Designing a minibinder against an Algoriphagus toxin

The target is a toxin from Algoriphagus, or possibly one domain of it, and the binder is a helical miniprotein of 93 residues.

Target sequence: MASYRLSVKAEEDLTEIYTYGILQFGYSQAGRYTAGLEETLLNLAQFLYLGKESNFLYRGLREFIYKSHLIFYLIEEEGILIVRILHQSRDYKNFI

Starting binder: SKKEEAKEIVKQIEGNMKMVEENVGKDSDKTEQSLVNAFQLLSNLDFKEKLEKYLKKVIAVLKSAMKKDPKLKHLGGMLAGKIKDLKEKIKNQ

In silico complex, binder last:
Amino acid sequence: MASYRLSVKAEEDLTEIYTYGILQFGYSQAGRYTAGLEETLLNLAQFLYLGKESNFLYRGLREFIYKSHLIFYLIEEEGILIVRILHQSRDYKNFI
Amino acid sequence: SKKEEAKEIVKQIEGNMKMVEENVGKDSDKTEQSLVNAFQLLSNLDFKEKLEKYLKKVIAVLKSAMKKDPKLKHLGGMLAGKIKDLKEKIKNQ
């Protein structure tokens, strides 16, 4: 079945998103946000071309907006690799 | 290649339309997600003739789904801007 894997940095990004969400909005809202984010990752793994091209950052890179965050991923032979999950306010060139 | 990518995008649009047909009236959340996916995939399809063809098909599927499932009536408003942008993209190619 379609699947995704997270880079080490993307795993850290997810943890930071959840931790920040708990501190700012509480466990319930942080849980809903990250659950929706994970559902989005599964959807991208199933429909690989949902994200738009970001070749200017890295060849083959795609990006998809989930609420306040951008999901950056690469298409692999058997699914996708989530490269980073960054807040929309960041300058992505420094973090890719 | 761009031609192979366009073929794969079309295949994924068709897959999402099939999922609408299978889920409408049964699972409103899946039906909604499949329609949103189809319009998002259309926005990444850079071939005018295919874009125009499949936009018409996906709009027809959207209208049919909204008629069949009152929970989906909000999709007309939610997707109106995307549909307008896609029609303008076709005109400007």
């Amino acid at each position: 079945m379609a699947s995704y894997r997270l880079s080490v940095k993307a795993e850290e990004d997810l943890t930071e998103i959840y931790t920040y969400g708990i501190l700012q909005f509480g466990y319930s809202q942080a849980g809903r946000y990250t659950a929706g984010l994970e559902e989005t990752l599964l959807n991208l793994a199933q429909f690989l071309y949902l994200g738009k091209e970001s070749n200017f950052l890295y060849r083959g890179l795609r990006e998809f907006i989930y609420k306040s965050h951008l999901i950056f991923y690469l298409i692999e032979e058997e699914g996708i690799l989530i490269v980073r999950i960054l807040h929309q306010s960041r300058d992505y060139k420094n973090f890719i | 290649s761009k031609k192979e990518e366009a073929k794969e995008i079309v295949k994924q649009i068709e897959g999402n339309m099939k999922m609408v047909e299978e889920n409408v009236g049964k699972d409103s959340d899946k039906t909604e997600q499949s329609l949103v996916n189809a319009f998002q995939l259309l926005s990444n399809l850079d071939f005018k003739e295919k874009l125009e063809k499949y936009l018409k098909k996906v709009i027809a599927v959207l209208k049919s789904a909204m008629k069949k499932d009152p929970k989906l009536k909000h999709l007309g408003g939610m997707l109106a801007g995307k549909i307008k942008d896609l029609k303008e993209k076709i005109k400007n190619q």

The site centres on a target loop running F47, L48, Y49, L50, G51, K52 and E53. Beside it lie N43 and Q46 in helical structure, and R62 and F64 in strand. The binder meets this surface with its first two helices.

All structures and binding changes here come from a model's prediction of each complex, not from measurement. Each mutant carries one swap and is compared with the incumbent, the best design so far.

The first mutant takes N to H at position 37, in the binder's second helix. What this does, basically, is sharply reduce predicted binding. N37 hydrogen bonds to the target's N43 and rests against its L50, whereas with histidine the model cannot place the binder reliably. Histidine can form hydrogen bonds too, but its ring is larger and presumably fits this spot poorly.

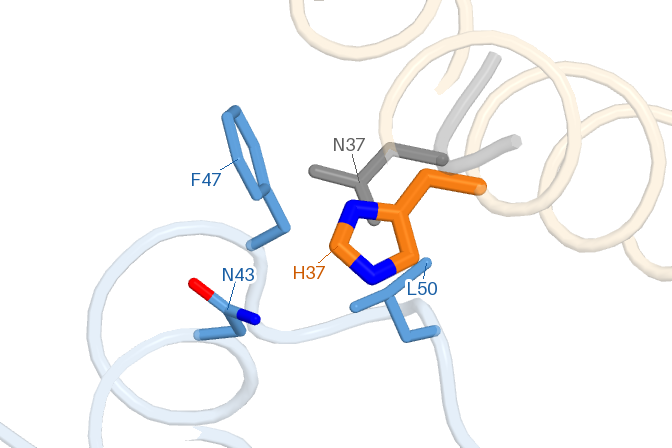
N to H at position 37 near the target's N43, F47 and L50, with the old side chain gray, the new one orange and target residues blue. In every panel, a dashed line is a polar contact in that particular model; only those that persist from model to model count as bonds in the text.

For N to A at position 16, in the first helix, predicted binding is steady. Alanine touches the target's F47 just as asparagine does, and the binder's Q12 picks up a hydrogen bond to the backbone of target Q46. The amide at 16 seems dispensable, but with no clear gain the incumbent stays.

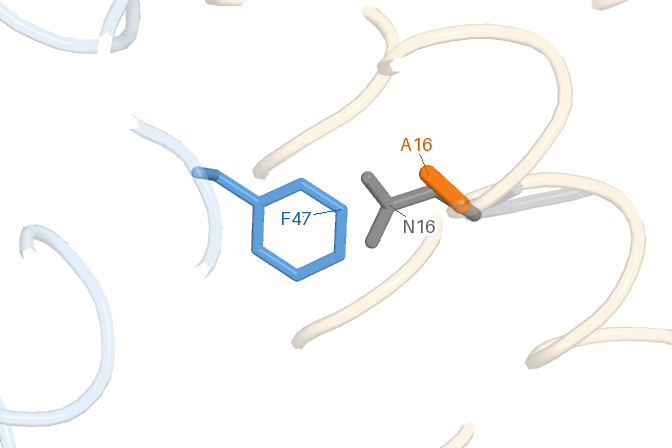
N to A at position 16, with the target's F47.

Next comes Q to E at position 12, also in the first helix. One would expect this mutant to bind more tightly than the incumbent. Glutamine lies against the target's F47 and hydrogen bonds to the backbone of L48 and Y49. Glutamate keeps all of this and adds packing on Y49. A carboxylate is a strong acceptor for backbone NH groups, which may explain the gain. This mutant becomes the incumbent.

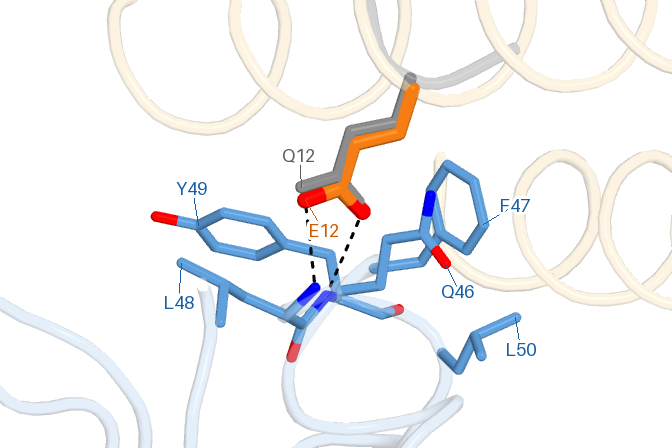
Q to E at position 12, with target residues Q46 through L50.

What N to T at position 37 does is cut predicted binding severely. The binder has no dependable placement, so there are no new contacts to inspect. Threonine is polar, but it is shorter and branches close to the backbone, and it probably cannot reproduce asparagine's bond to the target's N43.

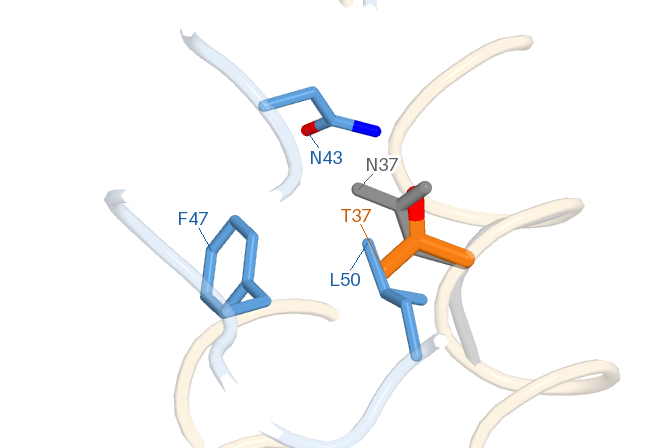
N to T at position 37, laid onto the incumbent's pose, with the target's N43, F47 and L50.

For I to F at position 9, in the first helix, modelled binding is far lower. Isoleucine sits against the target's Y49, and with phenylalanine the docking becomes uncertain. Two aromatic rings can pair well, but only given room, and the likely trouble here is crowding.

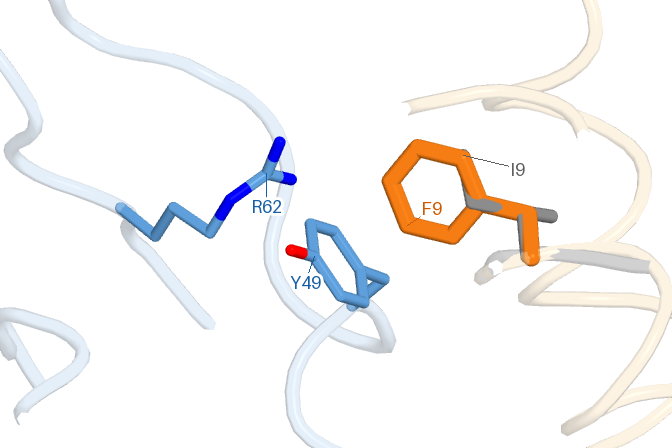
I to F at position 9, laid onto the incumbent's pose, with the target's Y49 and R62.

With N to L at position 37, one would expect much weaker binding. Leucine packs against the target's F47 and L50 but cannot hydrogen bond to N43. The binder's M19 also loses touch with F47, and its Q33 with N43. Leucine is close to asparagine in shape, so the three swaps at 37 together suggest that both the amide's size and its polarity matter.

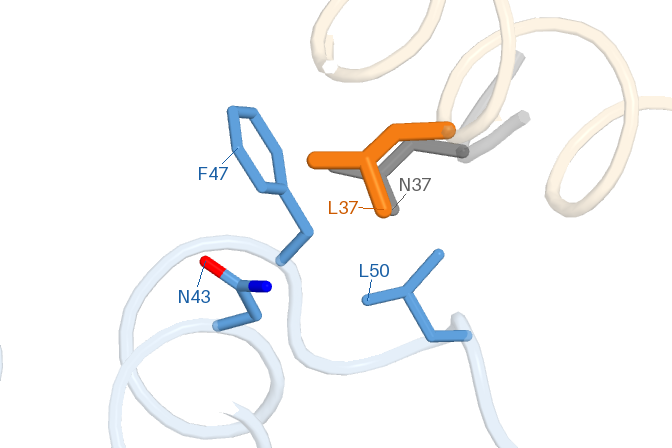
N to L at position 37, with the target's N43, F47 and L50.

What Q to Y at position 40, in the second helix, does is greatly reduce predicted binding. Glutamine hydrogen bonds to the backbone of the target's L50 while lying against L50 and F64. The tyrosine mutant yields no trustworthy complex. A rigid ring is plausibly too bulky here, and its hydroxyl would sit in the wrong place for that bond.

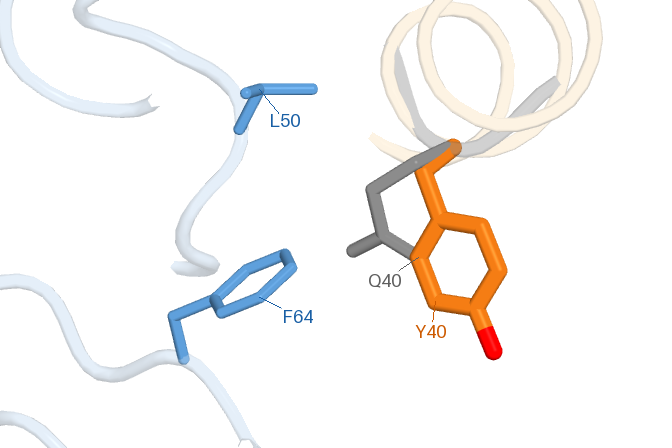
Q to Y at position 40, laid onto the incumbent's pose, with the target's L50 and F64.

For E to I at position 12, computed binding is much lower, and the model settles on no convincing arrangement. Isoleucine might seem a good neighbour for the target's F47 and Y49, but its side chain cannot make glutamate's hydrogen bonds to the loop backbone.

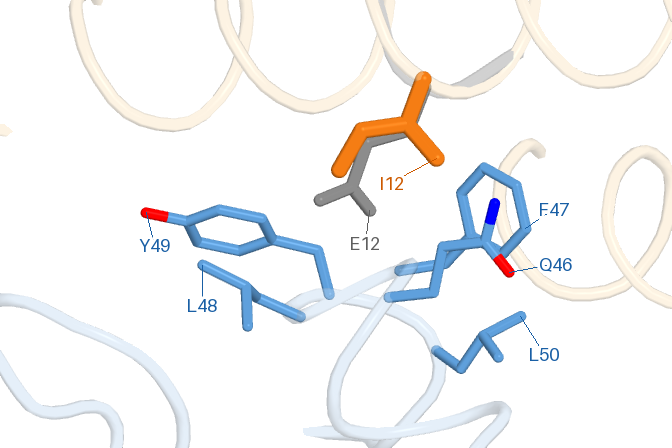
E to I at position 12, laid onto the incumbent's pose, with target residues Q46 through L50.

Now take E to W at position 12. One would expect this mutant to bind more weakly than the incumbent. The binder shifts, and tryptophan lies against the target's N43, F47 and L50, without the bonds to L48 and Y49. The binder's E8 now reaches F47, and its Q40 touches target I65 and bonds to that residue's backbone. Meanwhile binder I9 leaves Y49, and N16 and M19 leave F47. The new contacts apparently do not repay the lost ones.

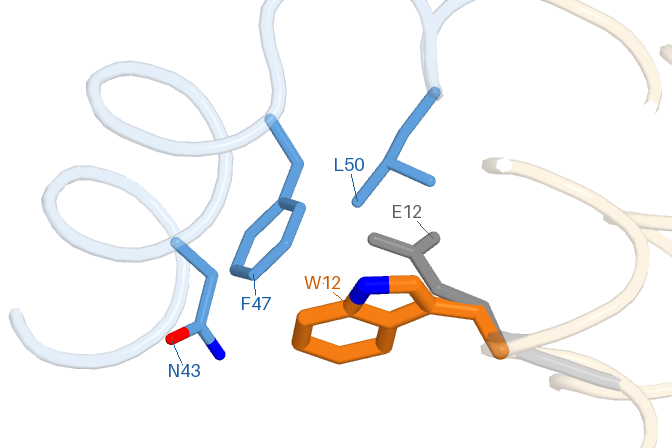
E to W at position 12, with the old binder laid onto the new pose and the target's N43, F47 and L50 drawn.

What Q to H at position 33, in the second helix, does is reduce predicted binding. Glutamine simply touches the target's N43, while histidine touches it and adds a hydrogen bond. The contacts do not explain this loss, and an extra hydrogen bond is evidently no guarantee of improvement.

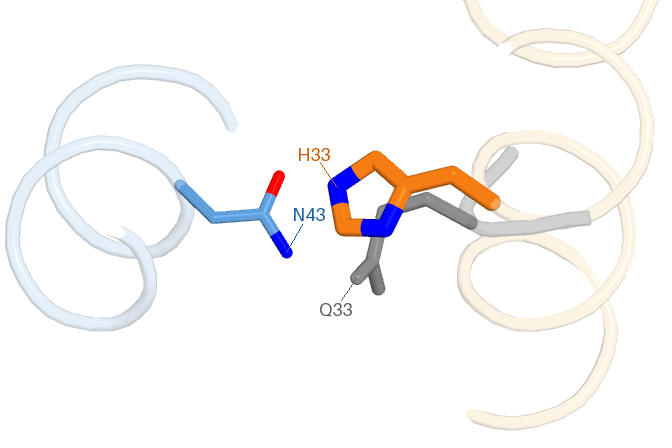
Q to H at position 33, with the target's N43.

For E to A at position 5, in the first helix, predicted binding is far lower. Glutamate packs on the target's Y49 and forms a salt bridge with R62, although it also sits near the like charge of E53. With alanine the binder finds no reliable position. We can infer that the bridge and the packing together outweigh any repulsion.

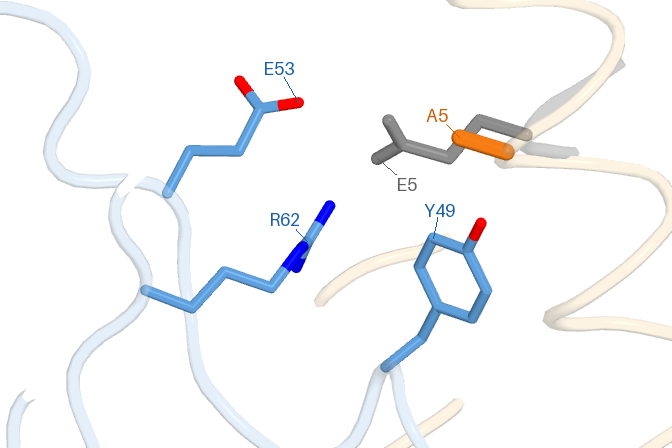
E to A at position 5, laid onto the incumbent's pose, with the target's Y49, E53 and R62.

With E to K at position 12, one would expect far weaker binding. Again the complex is too uncertain to read. Lysine reverses the charge and can only donate hydrogen bonds, a poor match if the target loop is presenting NH groups.

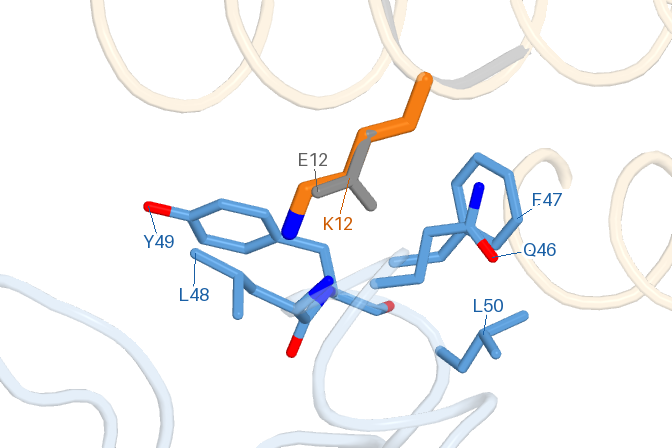
E to K at position 12, laid onto the incumbent's pose, with target residues Q46 through L50.

What E to M at position 12 does, basically, is lower predicted binding steeply, leaving no credible docking. Methionine is unbranched and about as long as glutamate, so reach alone seems insufficient. Glutamine and glutamate, the two residues that fare best here, both end in an oxygen that can accept hydrogen bonds from the target backbone.

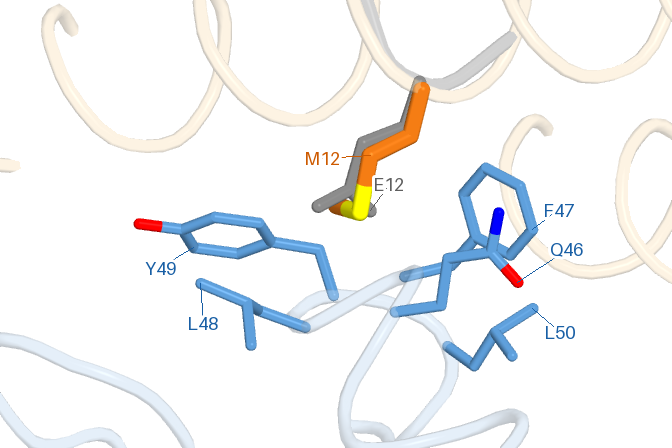
E to M at position 12, laid onto the incumbent's pose, with target residues Q46 through L50.

For G to V at position 15, in the first helix, predicted binding is higher. Glycine makes no lasting contact with the target, whereas valine packs on F47, although the binder's Q33 slips away from N43. The gain could come from covering the ring or from replacing a flexible glycine within a helix. The new incumbent carries E12 and V15.

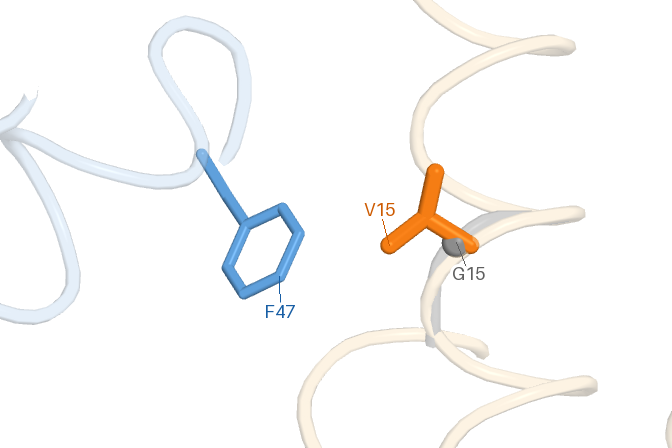
G to V at position 15, with the target's F47.

The next swap is Q to E at position 40. One would expect it to weaken binding. Glutamate still lies against the target's L50 and F64, but the hydrogen bond to the L50 backbone is gone. Glutamine can donate to a backbone carbonyl and charged glutamate cannot, which is the probable cause. Notice that the same swap helps at position 12, where the target appears to ask for an acceptor.

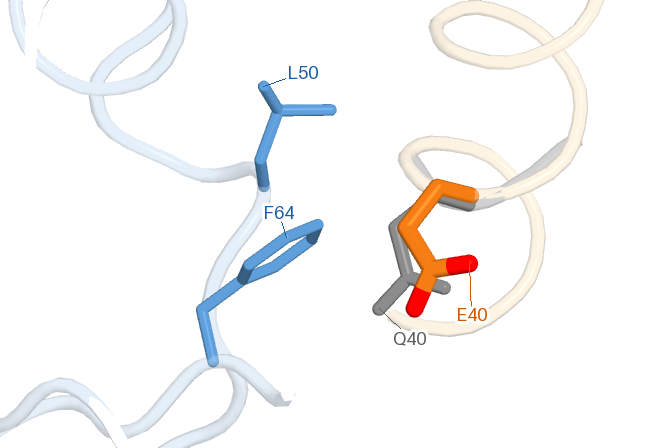
Q to E at position 40, with the target's L50 and F64.

What S to A at position 28, in the second helix, does is leave predicted binding about as it was. Neither residue keeps a contact with the target, so this is unsurprising, and serine stays.

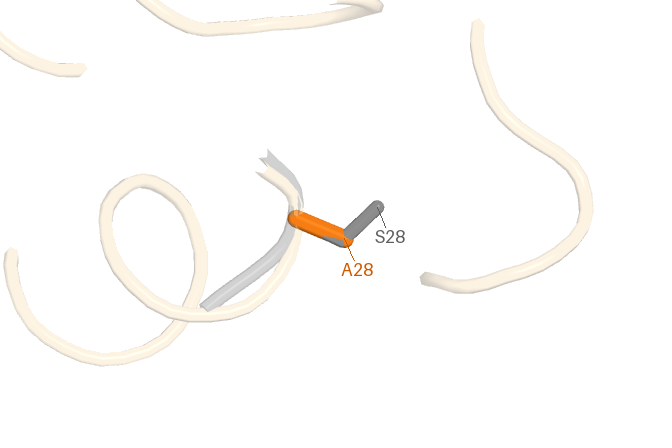
S to A at position 28, with no target residue close enough to draw.

For V to A at position 15, modelled binding is roughly steady. Alanine only grazes the target's F47, yet does about as well as valine. The earlier gain may therefore owe more to replacing glycine than to extensive packing. The incumbent keeps valine.

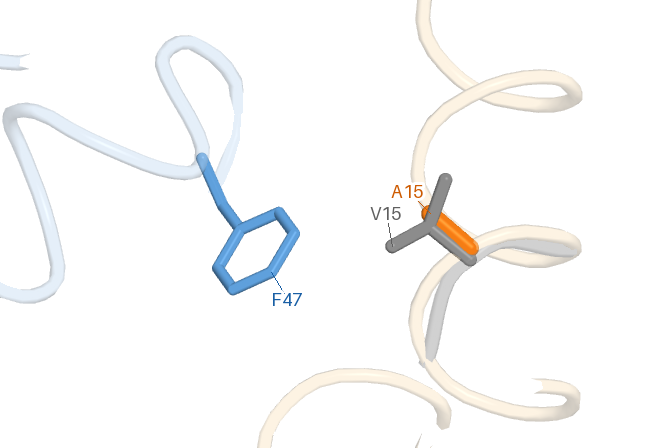
V to A at position 15, with the target's F47.

With A to E at position 60, in the third helix, one would expect tighter binding. Neither side chain stays in touch with the target, and the only contact gained is the return of binder Q33 to target N43. The effect is presumably indirect, and the contacts do not reveal its cause. E60 joins E12 and V15 in the incumbent.

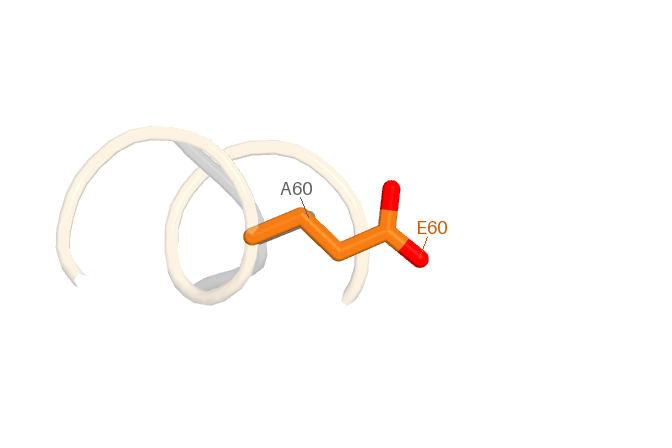
A to E at position 60, with no target residue close enough to draw.

What N to S at position 44, in the second helix, does is sharply reduce predicted binding. Asparagine hydrogen bonds to the backbone of the target's Y49, L50 and G51 and rests on K52. Serine keeps only the Y49 bond, and the binder's M19 loses F47. A short hydroxyl apparently cannot replace an amide that both donates and accepts along the loop.

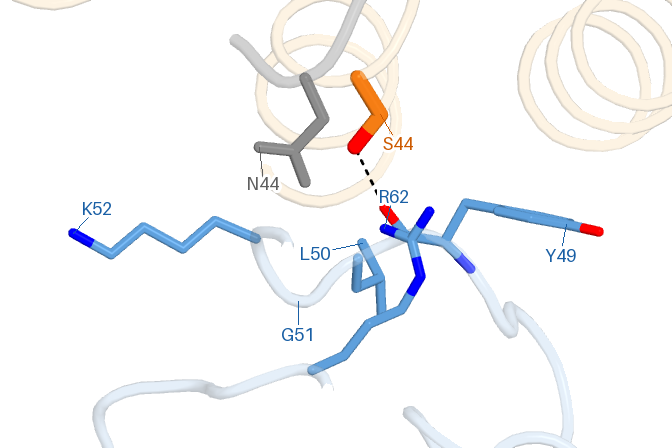
N to S at position 44, with target residues Y49 through K52 and R62.

The best design overall carries three swaps: Q to E at position 12, G to V at position 15 and A to E at position 60. It is predicted to bind far better than the starting design, and its interface is modelled with confidence.

Final binder: SKKEEAKEIVKEIEVNMKMVEENVGKDSDKTEQSLVNAFQLLSNLDFKEKLEKYLKKVIEVLKSAMKKDPKLKHLGGMLAGKIKDLKEKIKNQ

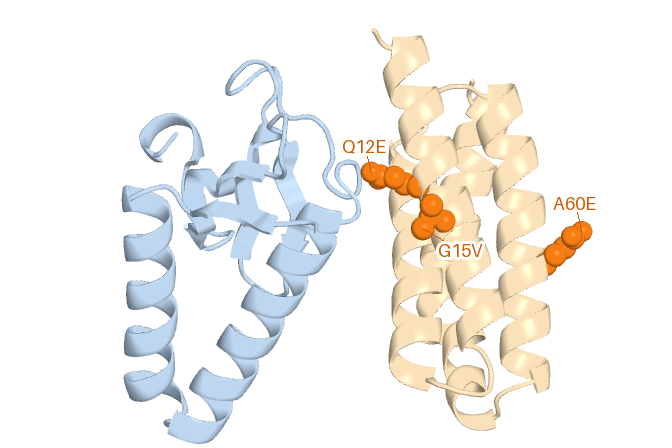
The final complex, with the target pale blue, the binder pale orange and the side chains that differ from the start as orange spheres.

For this target, the predictions favor a binder that hydrogen bonds precisely to the loop backbone. That means an acceptor at binder position 12, preferably glutamate, with glutamine at 40 and asparagine at 44. They also favor asparagine at 37 facing the target's N43, glutamate at 5 facing R62, and isoleucine at 9 against Y49. Near the target's F47 there is more freedom, with valine or alanine serving at binder position 15 and asparagine or alanine at 16. Away from the interface, glutamate is preferred to alanine at 60, for reasons that remain unclear.

The predictions argue against hydrophobic or positive side chains at 12, larger rings at 9, 37 or 40, and shorter side chains at 5, 37 or 44. They also disfavor leucine at 37, glutamate at 40, histidine at 33 and glycine at 15. Although the site displays aromatic and leucine side chains, trading a well placed polar group for more hydrophobic bulk lowers predicted binding each time it is tried.